# Minibinder replacements against ribose 5-phosphate isomerase B

The target is bacterial ribose 5-phosphate isomerase B.

Target sequence: MRIALASDHAGFALKERIKDVLVELGHEFKDFGTDSEESCDYPDYAFVAAEAVAGGDCDAAILVCGSGIGMSMCANKVAGVRAALCCSTQAAKLCRLHNNANALCIGARLTDTKTALDIVRTFLTTPFEGGRHLRRVNKISQYEKAHLK

Starting binder sequence: MRRPKYVVVKFRLPDSDREEWVELPTPDLARAAAATGSASIYRYLRKLLLSRGARDIWFRAAYR

Computed backbone of the complex, before any changes:
Amino acid sequence: MRIALASDHAGFALKERIKDVLVELGHEFKDFGTDSEESCDYPDYAFVAAEAVAGGDCDAAILVCGSGIGMSMCANKVAGVRAALCCSTQAAKLCRLHNNANALCIGARLTDTKTALDIVRTFLTTPFEGGRHLRRVNKISQYEKAHLK
Amino acid sequence: MRRPKYVVVKFRLPDSDREEWVELPTPDLARAAAATGSASIYRYLRKLLLSRGARDIWFRAAYR
């Protein structure tokens, strides 16, 4: 797959570690920033990565900030993006199986590195189940379409 | 999963729409990244390419 990566300063080190997992799994990636641990604003990175998923340049995004919450709020503003904040491998599995999440959000300050890398592996290797879950996901898509401004 | 023999980087130069492809030996990149204090070989390459005005930078592995 083609993966969009983004972080703020708090997520920078973890984002660099995630690159090794993406290469191990045989994925391509584009890094949308940030480029250092210098203080920055997570929306500047979240939106560009989420737009790359919505526009079809990337198949999924992995977004990292301190808690992951800000990244998820930003990404979910982008029509066609379904972002999941995952604090466990169980959440990563379920958001794929049931919710067809196309963006993963992780909190670097709340999640140890080993667990975070396991979350990434689980997210990228778990298929969407479809069936009744597709009907439910389509209600999200219908709401987005009906409320475009 | 084993470390790849090569890193492939794709990018475009600022005055061209042509996509450039470069395969670089992973050990050479690891040495260069370490010499500059870079957090990773990917950060080293990305920073170098950005300083040359490159855009649309993509990374992947080559095991050949």

All structures and outcomes here are computed predictions, untested by experiment.

## R46K + A61L

The starting design is the first baseline. Its helical Arg46 hydrogen-bonds to the backbone of target Asp31 and forms a salt bridge with Asp35, while its strand residue Ala61 grazes target Val23. Is R46K + A61L predicted to gain affinity?

Result: No, predicted affinity falls sharply. The mutant has no reliable docked position. Lysine may be unable to match arginine's several hydrogen bonds, or leucine may be too bulky.

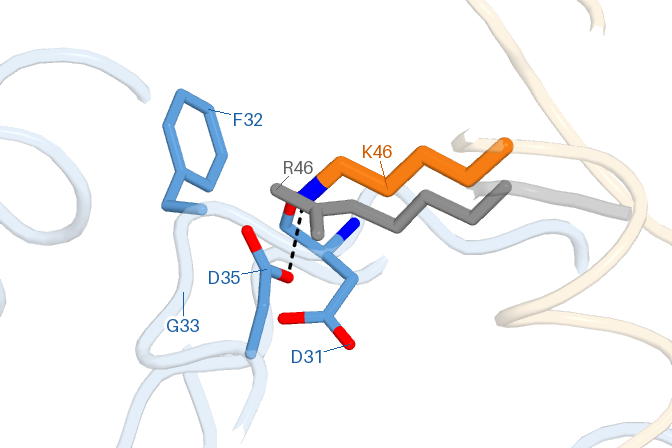
R46K near target Asp31 and Asp35, with the old side chain gray, the new one orange and target residues blue. In every panel, a dashed line is a polar contact in that particular model; the description keeps to bonds found in a majority of the models.

## M1I + A61L

Binder Met1 rests against target Glu24, and Ala61 skims target Val23. Is M1I + A61L expected to weaken or strengthen the binder's grip?

Result: It weakens the predicted grip, and the binding geometry is again uncertain. Both mutants so far share Leu61, suggesting limited room there, though neither isolates it.

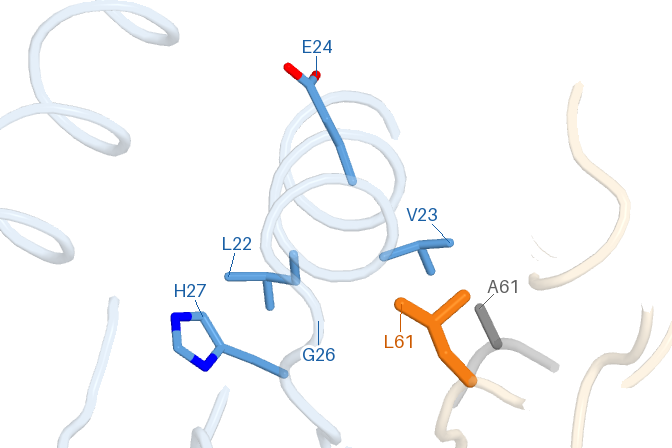
A61L near target Val23 and Gly26.

## L50Y + F59S

Binder Leu50 brushes target Asp35. Binder Phe59, in a strand, lies against target Phe29 and shares a backbone hydrogen bond with it. Should L50Y + F59S improve or spoil binding?

Result: It spoils predicted binding badly, leaving no dependable placement. Serine offers little nonpolar surface and may support strand pairing poorly, but Tyr50 could also contribute.

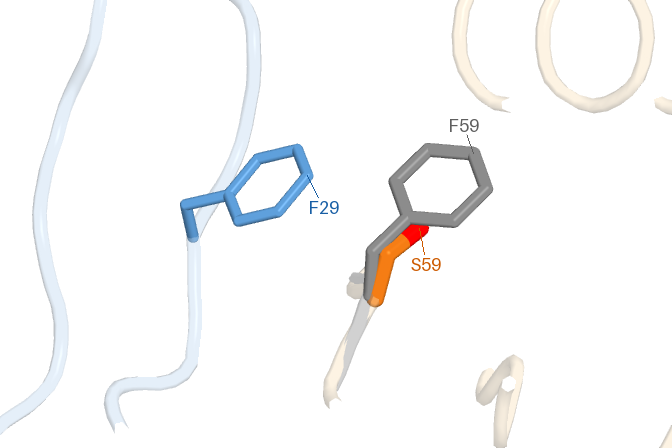
F59S beside target Phe29.

## M1Q + R43L

Binder Met1 touches target Glu24. On the binder's helix, Arg43 contacts target Phe12 and hydrogen-bonds to the Asp35 backbone. Does M1Q + R43L favour binding or disfavour it?

Result: The prediction favours it, and this mutant becomes the baseline. Gln1 still touches Glu24, Leu43 meets target Phe12, Glu16 and Asp35, and binder Lys47 takes up the backbone hydrogen bond. That handover may make Arg43 dispensable, although the gain could come from either replacement.

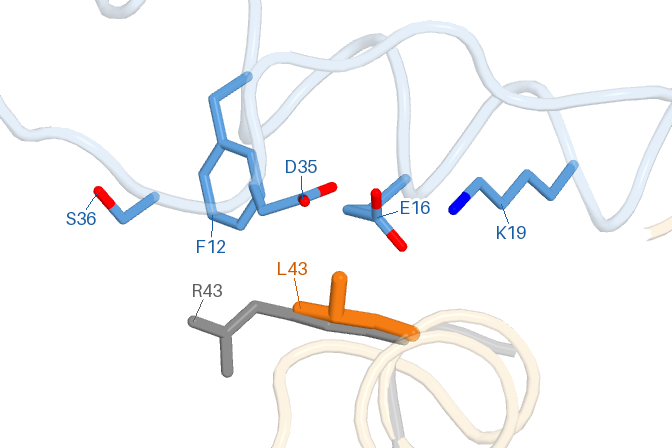
R43L among target Phe12, Glu16 and Asp35.

## R46V + K47R + L50K

Binder Arg46 grips target Asp31 and Asp35, Lys47 bonds to the backbone of that same Asp35, and Leu50 just reaches it. Does R46V + K47R + L50K strengthen or weaken the modelled complex?

Result: It weakens it greatly. Arg47 keeps the backbone bond, but Val46 and Lys50 find no stable partner, and binder Ala39 and Leu43 leave target Glu16. Losing Arg46's charge and reach is a plausible cause.

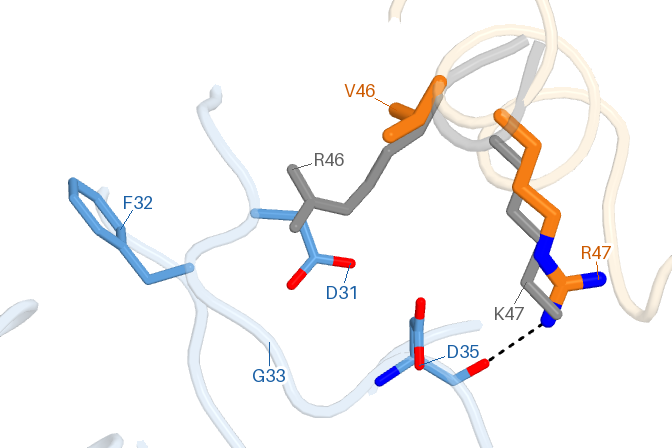
R46V and K47R near target Asp31 and Asp35.

## Q1H + Y42E

Binder Gln1 touches target Glu24, while the helical Tyr42 covers target Lys19, Val23 and Phe29. What would you expect Q1H + Y42E to do to binding strength?

Result: Probably weaken it severely. His1 makes no lasting contact, Glu42 retains only Phe29, and binder Ala61 leaves Val23. A carboxylate seems a poor substitute for a ring on this largely nonpolar patch, though His1 may share the cost.

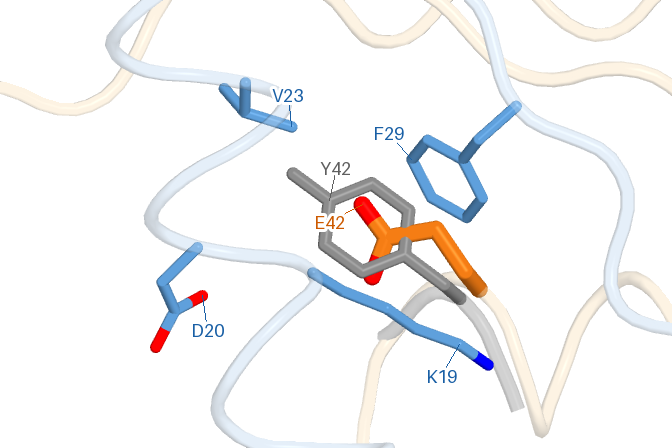
Y42E near target Lys19, Val23 and Phe29.

## L43F + L50I + F59L

Binder Leu43 contacts target Phe12, Glu16 and Asp35, Leu50 grazes Asp35, and Phe59 pairs with target Phe29. Is L43F + L50I + F59L predicted to raise affinity?

Result: No, it reduces predicted affinity. Phe43 and Leu59 keep the old contacts, but Ile50 drifts from Asp35 and binder Lys47 loses its hydrogen bond there. The larger ring at 43 might disturb that bond, but the three effects cannot be separated.

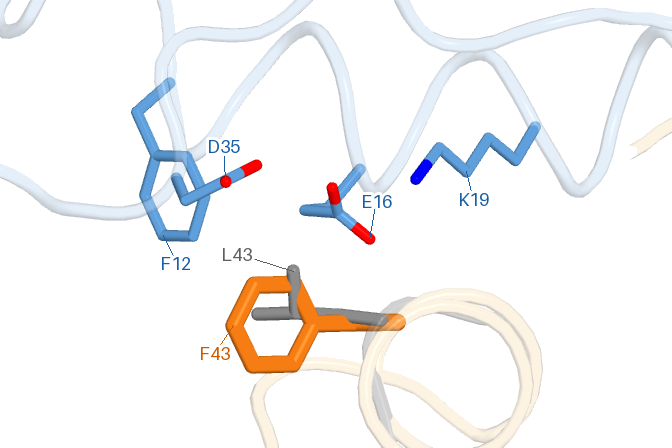
L43F among target Phe12, Glu16 and Asp35.

## L43D + I57V + A61G

Binder Leu43 sits against target Phe12, Glu16 and Asp35. Binder Ile57, in a loop, skims target Phe29 and Lys30, and Ala61 rests on target Val23. Is L43D + I57V + A61G expected to weaken or strengthen the grip?

Result: It strengthens the predicted grip, and all three replacements enter the baseline. Asp43 lies near the like-charged Glu16, while Val57 and Gly61 make only light contact. These contacts do not explain the gain; perhaps smaller residues let the binder's strand settle better.

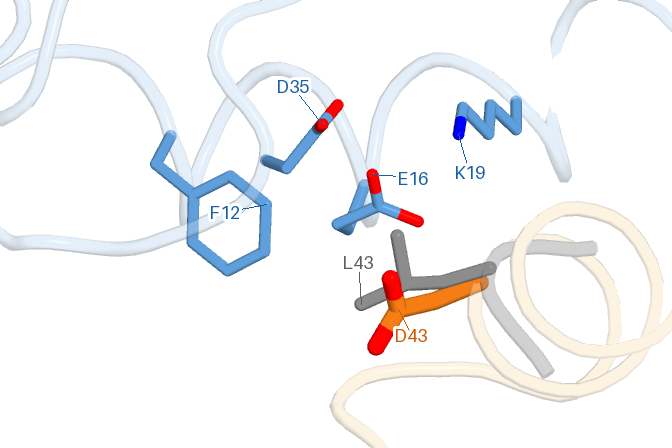
L43D near target Phe12 and Glu16.

## K10R + Y63F

Binder Lys10, in the first strand, forms a salt bridge with target Glu28. Near the binder's end, Tyr63 hydrogen-bonds to the backbone of target Val23. Should K10R + Y63F improve or spoil binding?

Result: It improves predicted binding and becomes the baseline. Arg10 preserves the salt bridge, and Phe63 trades the hydrogen bond for nonpolar contact with Val23. Either that contact or arginine's broader charged group could be responsible.

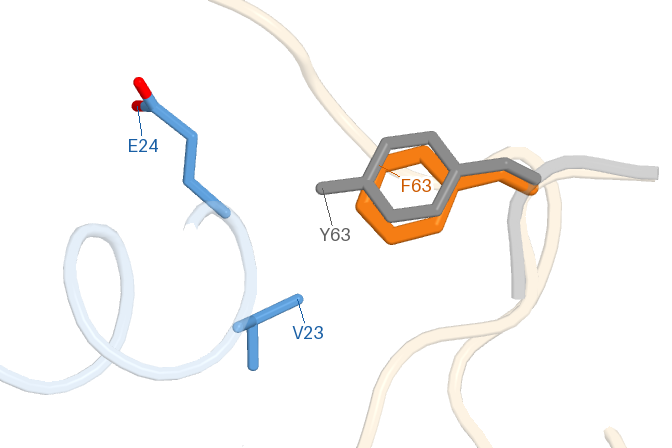
Y63F beside target Val23 and Glu24.

## Q1H + G61V

Binder Gln1 and Gly61 lightly touch target Glu24 and Val23, respectively. Does Q1H + G61V favour binding or disfavour it?

Result: The prediction strongly disfavours it. His1 meets Glu24 and Val61 presses on target Val23 and Gly26, but binder Phe63 loses Val23. Crowding at 61 would fit the Leu61 results too, although His1 has now also appeared in two poor mutants.

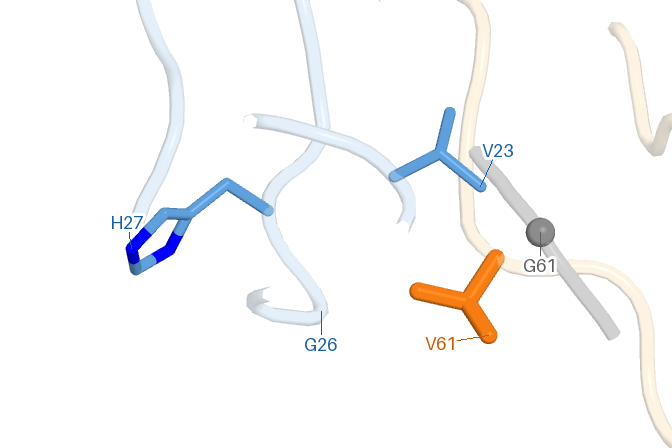
G61V near target Val23 and Gly26.

## W21T + D43L + K47R

Binder Trp21 lies in a strand with no regular target contact. Binder Asp43 abuts target Glu16, and Lys47 bonds to the target's Asp35 backbone. Does W21T + D43L + K47R strengthen or weaken the modelled complex?

Result: It does neither, so the baseline stays. Thr21 remains off the interface, Leu43 contacts target Phe12 and Glu16, and Arg47 keeps the bond. Removing the like-charge pair brings no evident net benefit.

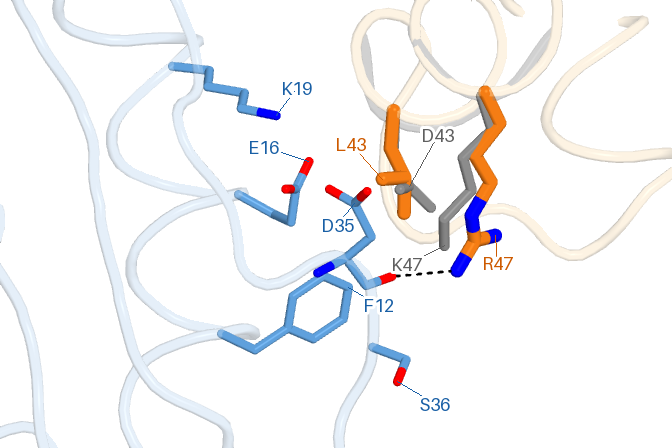
D43L and K47R near target Phe12, Glu16 and Asp35.

## A39G + D43L + A62D

Binder Ala39, in a loop, nestles against target Phe12 and Glu16. Binder Asp43 also touches Glu16, while Ala62 has no consistent partner. What would you expect A39G + D43L + A62D to do to binding strength?

Result: Probably weaken it. Gly39 loses both contacts, Leu43 meets Phe12 and Glu16, and Asp62 stays unengaged. Binder Arg46 adds a salt bridge to target Asp31. Since Leu43 is tolerated elsewhere, the missing methyl at 39 or the new charge at 62 is the likelier cause.

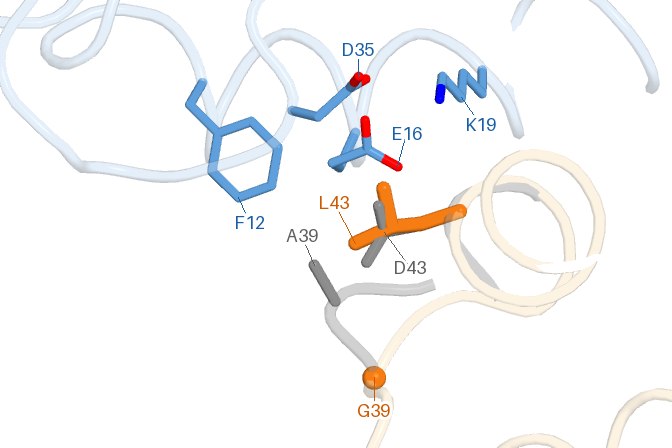
D43L and A39G near target Phe12 and Glu16.

## D43L + R46V

Binder Asp43 adjoins target Glu16, and Arg46 links target Asp31 and Asp35. Is D43L + R46V predicted to gain affinity?

Result: No, predicted affinity drops steeply. Leu43 touches target Phe12 and Asp35, but Val46 holds nothing. Binder Tyr42 gains a hydrogen bond to target Asp20, while binder Ala39, Lys47 and Phe63 all lose interactions. The binder appears to shift without Arg46.

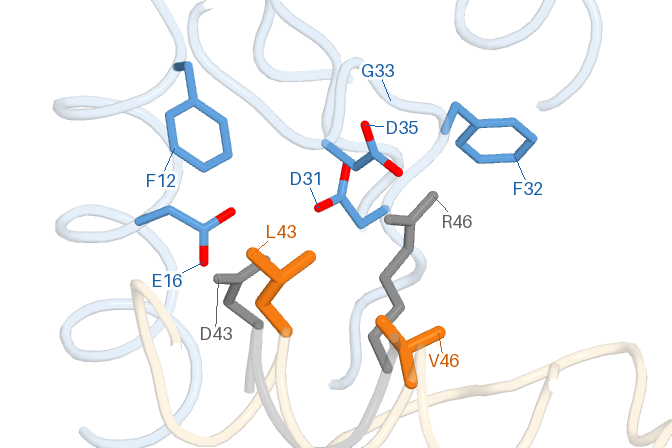
D43L and R46V near target Phe12, Glu16, Asp31 and Asp35.

## A30I + R46V + R52L

Binder Ala30 and Arg52 sit in helices without persistent target contacts, whereas Arg46 engages target Asp31 and Asp35. Is A30I + R46V + R52L expected to weaken or strengthen the grip?

Result: It weakens the predicted grip considerably. None of the new residues holds the target, and binder Ser40 replaces Ala39 against target Glu16. Only Val46 directly removes interactions, making it the likeliest cause.

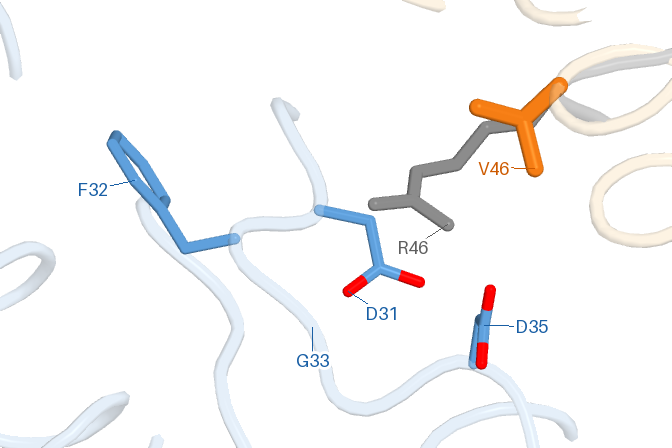
R46V near target Asp31 and Asp35.

## W21T + D43L

Binder Trp21 is off the interface, and Asp43 lies against target Glu16. Should W21T + D43L improve or spoil binding?

Result: It seems to do neither in the prediction, and the baseline stands. Thr21 finds no partner, Leu43 reaches target Phe12, Glu16 and Asp35, and binder Ser40 leans on Glu16. Position 43 apparently accepts either residue. The earlier mutant that also carries K47R fares similarly, suggesting that K47R is neutral.

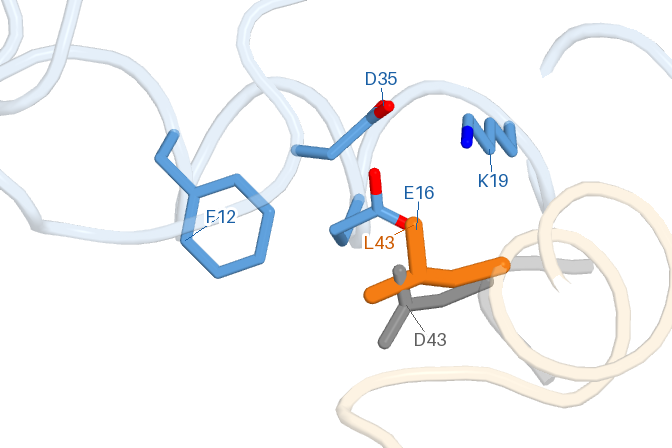
D43L among target Phe12, Glu16 and Asp35.

## R46V + R64Q

Binder Arg46 bonds to target Asp31 and Asp35, while the terminal Arg64 has no fixed partner. Does R46V + R64Q favour binding or disfavour it?

Result: The prediction heavily disfavours it. Neither new residue engages the target. Binder Tyr42 bonds to target Asp20, but binder Ala39 leaves target Glu16 and Phe63 leaves target Val23. A similar shift accompanies D43L + R46V, again implicating the loss of Arg46.

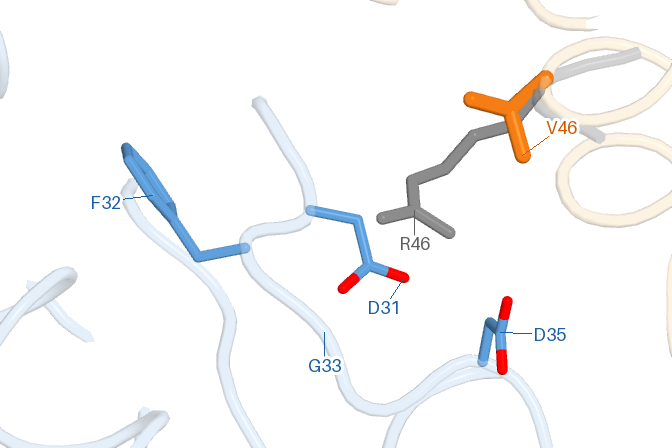
R46V beside target Asp31 and Asp35.

## K47R + L50K

Binder Lys47 lies along target Asp35 and bonds to its backbone; Leu50 has no sustained contact in this baseline. Does K47R + L50K strengthen or weaken the modelled complex?

Result: It weakens it. Arg47 keeps the bond, Lys50 forms a salt bridge with Asp35, and binder Arg46 adds one with target Asp31, so the contacts do not account for the decline. With K47R apparently neutral, Lys50 is the suspect, perhaps because it crowds positive charge onto the helix.

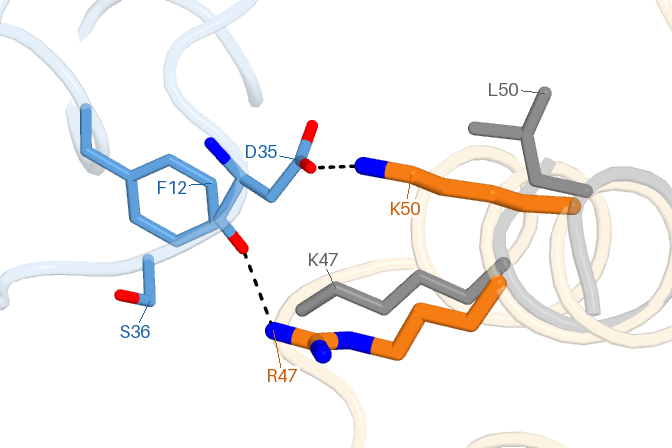
K47R and L50K near target Asp35 and Ser36.

## V57Y + F63I

Binder Val57 skims target Phe29 and Lys30, and Phe63 rests on target Val23. What would you expect V57Y + F63I to do to binding strength?

Result: Probably weaken it greatly. Tyr57 adds only a faint contact with target Asp31, and Ile63 loses Val23. Binder Ala39 and Lys47 also leave target Glu16 and Asp35. Extra bulk at 57 or the missing ring at 63 may unseat the binder.

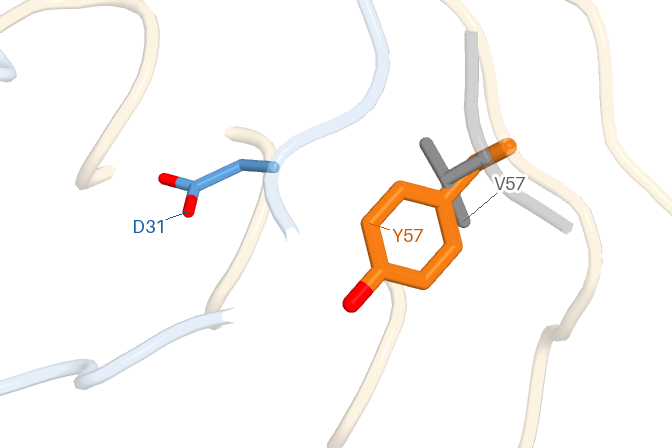
V57Y near target Asp31.

## The final design

The best design is the baseline established by K10R + Y63F. It carries M1Q + K10R + R43D + I57V + A61G + Y63F relative to the start and is predicted to bind far better, with a confidently modelled interface.

Final binder sequence: QRRPKYVVVRFRLPDSDREEWVELPTPDLARAAAATGSASIYDYLRKLLLSRGARDVWFRGAFR

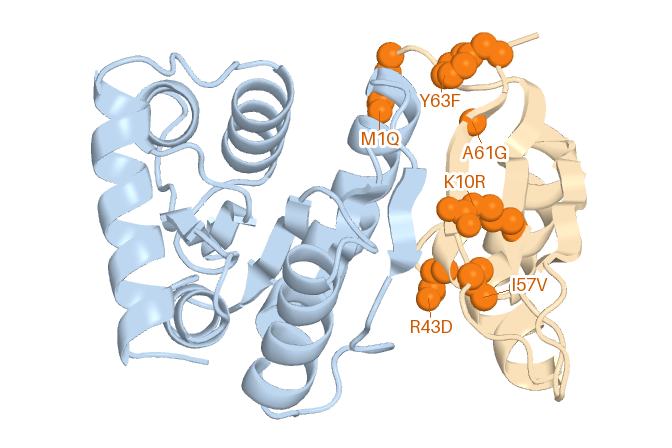
The final complex, with the target pale blue, the binder pale orange and side chains that differ from the start as orange spheres.

## What this target wants

The predictions favour a binder that pairs a strand with the target's Glu28 to Lys30 segment and lays a helix alongside. In that strand, binder Phe59 supplies backbone pairing and nonpolar contact with target Phe29, Trp58 spreads across target Arg2, Glu28 to Lys30 and Cys58, and Arg60 rests on target Glu28. Binder Arg10 and Asp56 add salt bridges to target Glu28 and Lys30. Positions 56, 58 and 60 are never varied, so their importance is inferred from contacts alone.

On the helix, the clearest preference is for Arg46 against target Asp31 and Asp35: every mutant lacking it is predicted to bind far worse, though each carries other replacements. Aromatic residues at binder positions 42 and 63 suit the patch around target Val23. Binder Ala39 fits against target Phe12 and Glu16, with Ser40 hydrogen-bonding to the latter. Position 47 can reach the target's Asp35 backbone with lysine or arginine, and position 43 accepts aspartate or leucine.

More tentatively, the predictions favour small residues at binder positions 57 and 61, and avoiding histidine at 1, glycine at 39, glutamate at 42, lysine at 50 and serine at 59. An added salt bridge does not by itself ensure better predicted binding.